Engineer: The target is phosphoglycolate phosphatase: MKIEAIVFDVDGVLLDSFESWYTSFNQTLIEFGKEPVTKETYREIFWGPSVEEDLKRYNLGKDAVEAALRNQRNAVHLMKLHEKVHETLDSLKDFKLGVATNTPRINLDRTFNYFDLYKYFDVVMCLDDVERPKPYPDMLLKASELLKVPIENMVFIGDTDSDMAAAKGAGCQFIGIKIGDKKVNGIKDLLPILYS

The starting antibody Fv is: VH: QVQLQQSGPRLVRPSQTLSLTCAISGDSVLAPNVYWSWIRQSPSRGLEWLGRTGYSRYWSNEYAVSVKSRITVNPDTSRNQFTLQLNSVTPEDTALYYCARASRLRREPGFFYWGQGTLVTVSS VL: QSALTQPASVSGSPGQSITISCTGTSSDIGLGDLVTWYQQHPDKAPKVLLYYVNKRASGVSSRFSGSKSGNTASLTISGLQAEDQADYHCSSLTDSLIWVFGGGTKLTVL

Folding the sequences together gives this model.
Amino acid sequence: MKIEAIVFDVDGVLLDSFESWYTSFNQTLIEFGKEPVTKETYREIFWGPSVEEDLKRYNLGKDAVEAALRNQRNAVHLMKLHEKVHETLDSLKDFKLGVATNTPRINLDRTFNYFDLYKYFDVVMCLDDVERPKPYPDMLLKASELLKVPIENMVFIGDTDSDMAAAKGAGCQFIGIKIGDKKVNGIKDLLPILYS
Amino acid sequence: QVQLQQSGPRLVRPSQTLSLTCAISGDSVLAPNVYWSWIRQSPSRGLEWLGRTGYSRYWSNEYAVSVKSRITVNPDTSRNQFTLQLNSVTPEDTALYYCARASRLRREPGFFYWGQGTLVTVSS
Amino acid sequence: QSALTQPASVSGSPGQSITISCTGTSSDIGLGDLVTWYQQHPDKAPKVLLYYVNKRASGVSSRFSGSKSGNTASLTISGLQAEDQADYHCSSLTDSLIWVFGGGTKLTVL
């Protein structure tokens, strides 16, 4: 069995985006009369599911979701590319490359344009492309279909429990950023594993 | 291989609606990550992007400011095609009209696939 | 009026190199990297030559090269040949995610 395609999550994998999303989430909670959460709680509970699912825990609906997404778009400057992202993606060009993220298209477009990331990928799956986001397998199954790669020949690179669950449900391989049985410390460390 | 085939009338009178159709083969009008676009060309204005439709669980449209009040781009999933409607045309709308597939992705980005073009004349 | 400015015409002799410029604002061309160049022969649809500033489409000769500096993208054709006589267009995806085109450049091979 040989890897033909590599699919990446964005936040926490390509981008150090934790501060951008954390700040925006808390700003939204405060705007809607809720108490902010600690970084520990945000990382453990709210980092992975969609913004809509996170806000449902507070009985907050569409208006709060729109506010959170707007607040994040205004906080793109708090994001950084992880070390050697462009160089690593260039080195992987012999594979088919994709994205699978719980980020909505409008926010993804703002971020990907800011960091010039679209040019590396053969498919980009976001929240808007599926009915069920991660941890459901729907994004990964659709990416496999569009890339024309058998799901078992695809590896998903993620950093959350939602990412691992999505890969398990899809039947694709998984490499975690500091998580899971097969893991690396950062995206730059993928080359030895994928070319071994 | 993706191919785009245009059809529609070549003469339209002022104040009427210009209507063109673009049939898609080798891809789906429902394909994610791409946009189904209309571009026109005239000697005075060169190539001019008019607008697009795209599918991501719902249809989203974007139109150039210059035509936004008069343009509609409609998909037709049953026939795997999309249409241009430009209302209230004037002689300034006389141009060679193209449909095209837009992408930002690594392979075939920009407008790799174009229809054959339809010269539309607007005159009384 | 085109959002991107190209020279209206350029000419060269066989074997020479020529360069066509494409200039806009930072929001129209300067901040992004999805600059695309098209060749258009008479009575034909435009055909992609270069995309993402400097990447050649499949089957395009290495005589075609591209660059971008600040708000100006450039197409260079080296070793000019008679069949290079055509119209050349640039386009960019703006930072507001709409497409803009240059006015086009007619290349004459002398």

Analyst: Every structure and binding verdict here comes from prediction, not measurement.

Engineer: Numbering runs sequentially along each chain, with HC and LC marking the binder's heavy and light chains. HC Arg106 hydrogen-bonds to the target backbone at Lys93, Phe95 and Phe121 and salt-bridges Asp122, while LC Tyr52 holds target Lys119. Weaker or stronger: the binder with HC Arg106Lys and LC Tyr52Leu?

Analyst: Far weaker, in prediction, with no reliable pose. Lysine keeps the charge, so the missing piece may be arginine's branched hydrogen-bonding head, the tyrosine, or both.

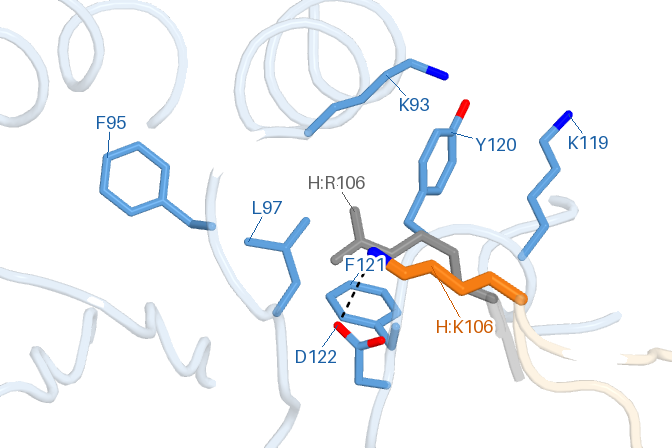
HC Arg106Lys, old side chain gray and new orange, with target Lys93, Phe95, Phe121 and Asp122 in blue. These views use one predicted model apiece and draw its polar contacts as dashes; the description keeps to bonds found in a majority of the models.

Engineer: HC Arg57 lies along target Asp128 to Glu131, while HC Arg107 and LC Asp33 salt-bridge target Asp122 and Lys119, respectively. Do HC Arg57Ser, HC Arg107Asn and LC Asp33Asn undermine what the working design does well?

Analyst: Yes, predicted binding falls sharply. The serine reaches only target Asp128, and the asparagines hydrogen-bond to Asp122 and Asp116. These neutral contacts probably cannot replace two salt bridges.

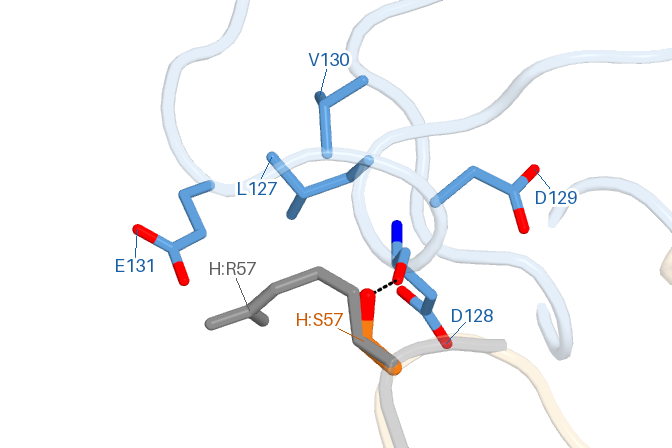
HC Arg57Ser beside target Leu127 through Glu131.

Engineer: Back to the pair holding target Asp122 and Lys119: what are HC Arg106Asp and LC Tyr52Asn likely to do to binding?

Analyst: Likely diminish it greatly, and no dependable pose is predicted. Aspartate may repel target Asp122, and asparagine offers Lys119 no ring.

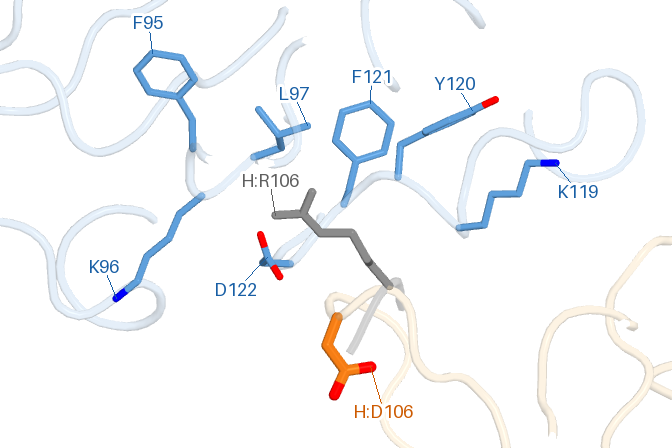
HC Arg106Asp overlaid on the earlier pose, near target Lys119 and Asp122.

Engineer: HC Tyr55 has no stable contact. HC Arg104 salt-bridges target Asp109 and bonds to Tyr118, close to Arg105. Does the variant with HC Tyr55Arg and HC Arg104Tyr weaken or strengthen the association?

Analyst: It strengthens the modelled association and becomes the working design. HC Tyr104 and HC Leu105 rest against target Tyr118, and HC Tyr35 hydrogen-bonds to target Asp109. Relieving repulsion from target Arg105 may help, though HC Arg55 could contribute even without a lasting contact.

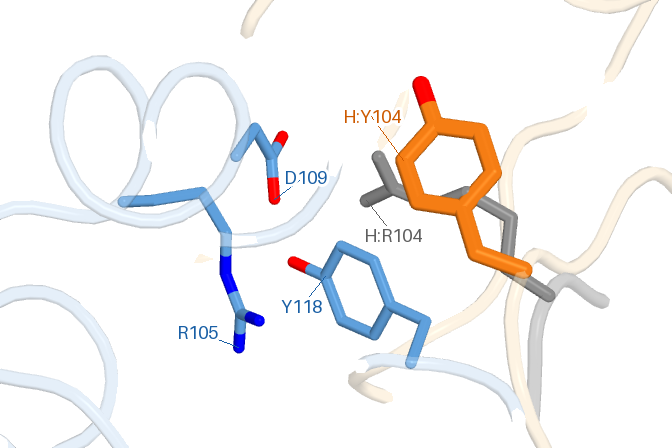
HC Arg104Tyr among target Arg105, Asp109 and Tyr118.

Engineer: HC Tyr104 now meets target Tyr118, LC Gly32 grazes target Asp116, and LC Asp33 pairs with target Lys119. Weaker or stronger: HC Tyr104Val with LC Gly32Glu and LC Asp33Asn?

Analyst: Much weaker, as computed. Valine still reaches target Tyr118, but neither new LC residue holds a contact. Losing the Lys119 salt bridge is again a plausible cause.

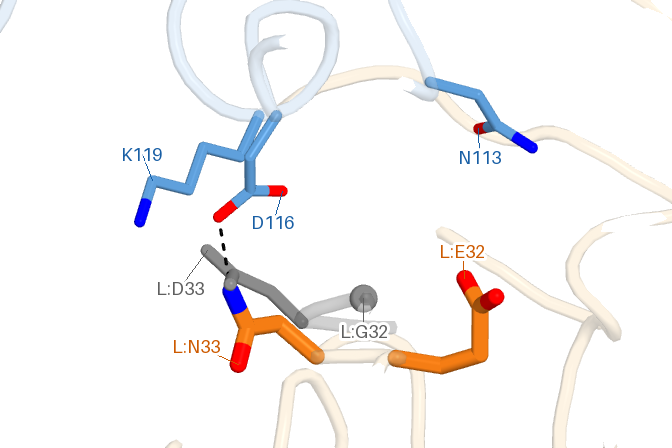
LC Asp33Asn and LC Gly32Glu near target Asn113, Asp116 and Lys119.

Engineer: HC Asn33 bonds to target Val124's backbone, HC Arg57 to target Asp128's, and HC Arg106 keeps its network around target Asp122. Do HC Asn33Ile, HC Arg57Thr and HC Arg106Trp undermine that?

Analyst: Yes, severely, by prediction, and no convincing pose emerges. Isoleucine's side chain cannot hydrogen-bond, and bulky, neutral tryptophan probably suits arginine's polar site poorly.

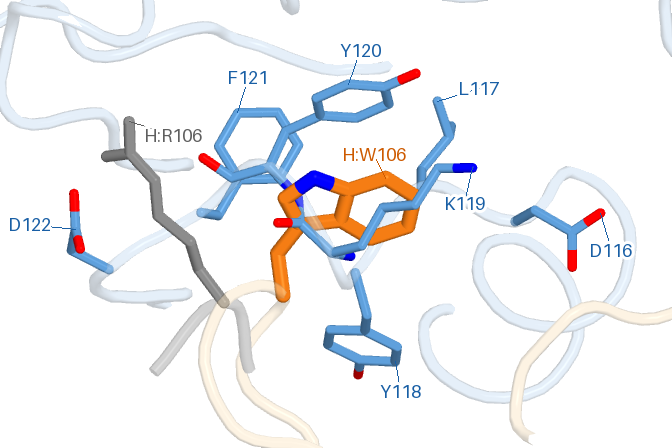
HC Arg106Trp overlaid on the earlier pose, beside target Asp116 through Asp122.

Engineer: HC Tyr104 and HC Leu105 lean on target Tyr118, and LC Asp95 brushes target Arg110 and Asn113. What are HC Tyr104Gly, HC Leu105Phe and LC Asp95Lys likely to do?

Analyst: Greatly diminish predicted binding, leaving the pose uncertain. Glycine may loosen the loop, phenylalanine may crowd it, and lysine may repel target Arg110.

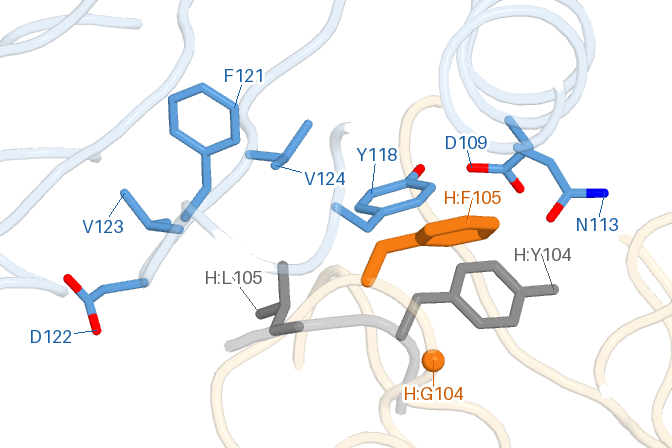
HC Leu105Phe and HC Tyr104Gly overlaid on the earlier pose, near target Tyr118 and Val124.

Engineer: HC Asn33, Leu105 and Arg107 engage target Val124, Tyr118 and Asp122, respectively. Do HC Asn33Gln, HC Leu105Lys and HC Arg107Gln weaken or strengthen the association?

Analyst: They weaken it in the model. HC Gln33 preserves the backbone bond, but HC Lys105 and HC Gln107 only skim the target. Lost hydrophobic packing and a lost salt bridge could explain it.

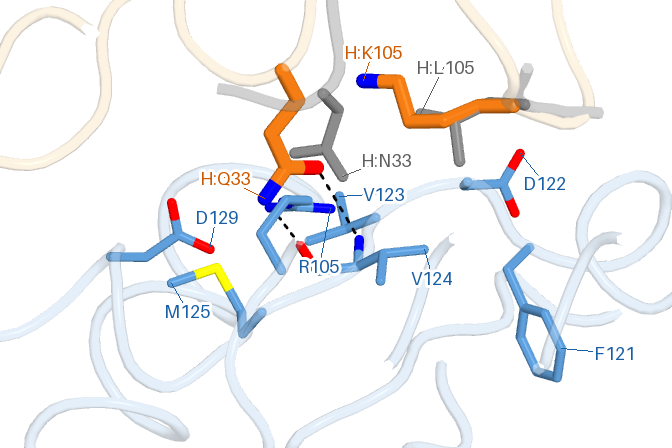
HC Asn33Gln and HC Leu105Lys near target Phe121 through Met125.

Engineer: HC Arg106 grips target backbone and Asp122, while LC Leu97 lies against target Asp109, Arg110 and Asn113. Weaker or stronger: HC Arg106Ile with LC Leu97Asn?

Analyst: Predicted to be far weaker, without a trustworthy pose. Isoleucine cannot reproduce arginine's polar bonds, and asparagine presumably gives up some of leucine's packing.

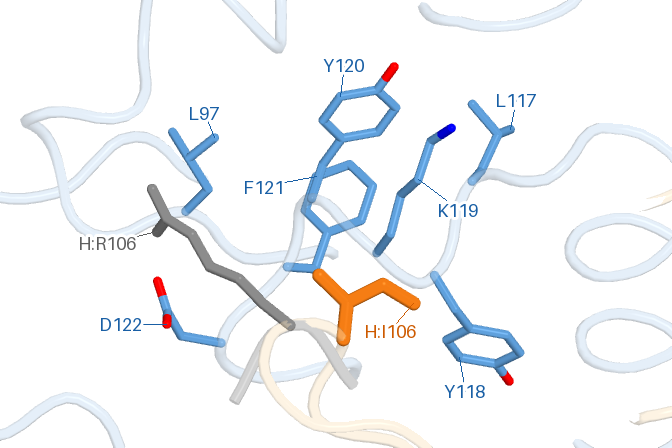
HC Arg106Ile overlaid on the earlier pose, near target Lys119, Phe121 and Asp122.

Engineer: LC Asp33 and LC Tyr52 both hold target Lys119, and LC Leu97 sits on the target helix bearing Asn113. Do LC Asp33His, LC Tyr52Ala and LC Leu97Tyr undermine the working design?

Analyst: Yes, the computed loss is large and the pose unresolved. Target Lys119 probably loses both partners, and tyrosine may be too bulky against the helix.

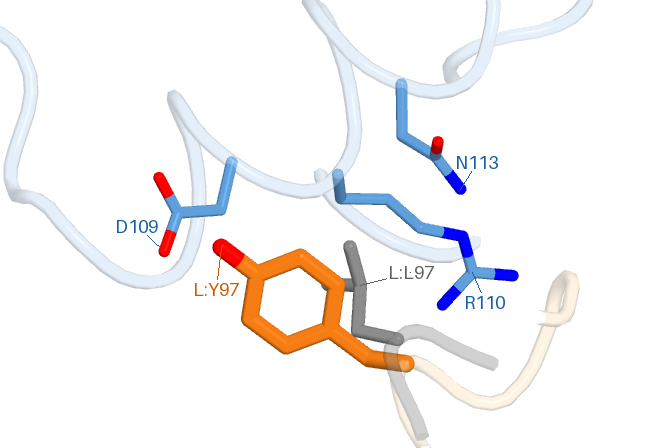
LC Leu97Tyr overlaid on the earlier pose, facing target Asp109, Arg110 and Asn113.

Engineer: HC Gly54, HC Ser60 and LC Ile98 make no consistent target contact. What are HC Gly54Phe, HC Ser60Gly and LC Ile98Leu likely to do to binding?

Analyst: Likely enhance it, the prediction says, so all three carry forward. Only HC Phe54 gains a contact, against target Arg105. Its ring may cover previously unused surface, though no variant isolates it.

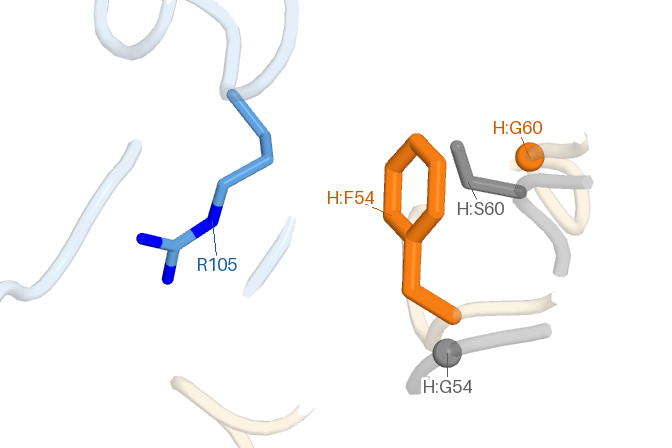
HC Gly54Phe and HC Ser60Gly with target Arg105.

Engineer: HC Tyr58 just grazes target Lys62. Does HC Tyr58Arg weaken or strengthen the association?

Analyst: It weakens the predicted association. The arginine sits near positive target Lys62, and HC Phe54 leaves target Arg105, suggesting both repulsion and disturbed packing.

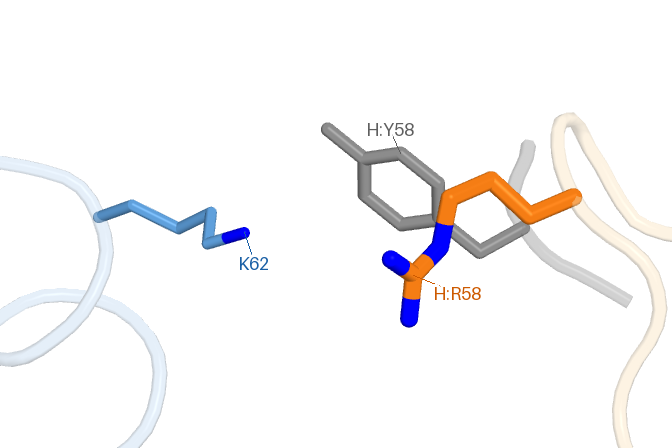
HC Tyr58Arg beside target Lys62.

Engineer: HC Leu30 has no regular partner on the target. Weaker or stronger: the binder with HC Leu30Ser?

Analyst: Weaker, as modelled. Serine finds no partner either, while HC Phe54 loses target Arg105 and HC Pro32 gains target Leu146. The effect looks indirect, perhaps through loop shape.

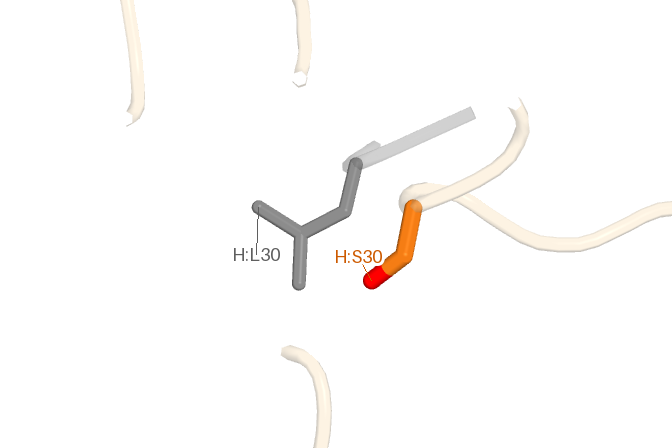
HC Leu30Ser, with no target residue close enough to draw.

Engineer: HC Trp59 also lacks a stable target contact. Does HC Trp59Asp undermine what the working design does well?

Analyst: No, it is predicted to build on it, and the swap stays. Aspartate makes no lasting contact itself, but HC Phe54 adds target Ile106, HC Pro32 meets target Asp129, and HC Arg55 bonds to target Asp128's backbone. The loop may settle differently, though the contacts don't show why.

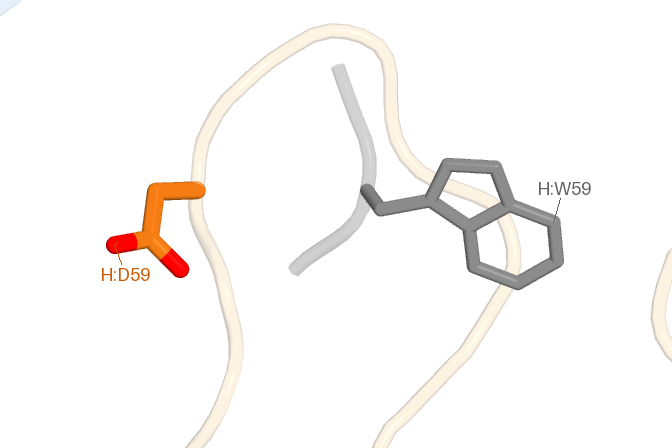
HC Trp59Asp, with the old binder overlaid on the new pose and no target residue close enough to draw.

Engineer: HC Tyr58 now nestles against target Val65, Leu69 and Pro104. LC Thr94's backbone bonds to target Asn113, and LC Ser96 brushes target Arg110 and Asn113. What are HC Tyr58Trp, LC Thr94Phe and LC Ser96Asp likely to do?

Analyst: Likely nothing: predicted binding is about level, so the working design stands. Tryptophan adds target Glu66 and Leu127, phenylalanine keeps the backbone bond, and aspartate only skims Arg110. The extra contacts bring no evident net benefit.

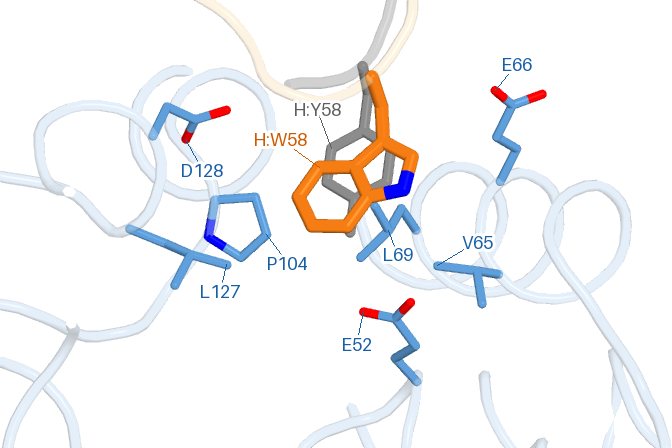
HC Tyr58Trp among target Val65, Glu66, Leu69, Pro104 and Leu127.

Engineer: HC Tyr35 hydrogen-bonds to target Asp109, and LC Gly32 hardly reaches target Asp116. Do HC Tyr35Lys and LC Gly32Asn weaken or strengthen the association?

Analyst: Neither, in prediction, and they are not kept. Lysine salt-bridges target Asp109, and asparagine bonds to Asn113. The cost of stripping water from these groups may offset the gains.

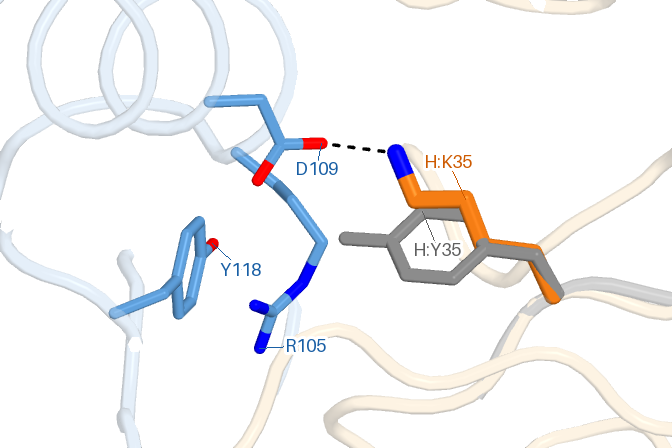
HC Tyr35Lys near target Arg105, Asp109 and Tyr118.

Engineer: Which design comes out best overall?

Analyst: The one with HC Gly54Phe, Tyr55Arg, Trp59Asp, Ser60Gly and Arg104Tyr, plus LC Ile98Leu, predicted to bind far better than the start: VH: QVQLQQSGPRLVRPSQTLSLTCAISGDSVLAPNVYWSWIRQSPSRGLEWLGRTFRSRYDGNEYAVSVKSRITVNPDTSRNQFTLQLNSVTPEDTALYYCARASYLRREPGFFYWGQGTLVTVSS VL: QSALTQPASVSGSPGQSITISCTGTSSDIGLGDLVTWYQQHPDKAPKVLLYYVNKRASGVSSRFSGSKSGNTASLTISGLQAEDQADYHCSSLTDSLLWVFGGGTKLTVL

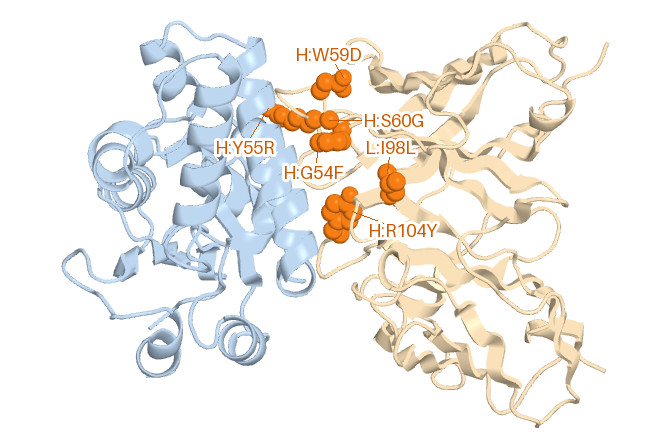
The final complex, target pale blue and binder pale orange, with side chains changed from the start as orange spheres.

Engineer: What does this target want from a binder?

Analyst: The predictions favor arginines at HC 106 and 107 against target Asp122, the first also bonding to target backbone. Every variant replacing HC Arg106 fares far worse, although each carries other swaps. They also favor aspartate at LC 33 and tyrosine at LC 52 for target Lys119, and an amide at HC 33 for target Val124's backbone.

For packing, they prefer HC Tyr104 and HC Leu105 on target Tyr118, LC Leu97 near target Asn113, and aromatic rings at HC 54 and 58, facing target Arg105 and the Val65 patch, respectively. Leucine at HC 30 and aspartate at HC 59 seem to help indirectly. They discourage neutralizing the salt bridges to target Lys119 and Asp122, or placing positive charge beside target Lys62.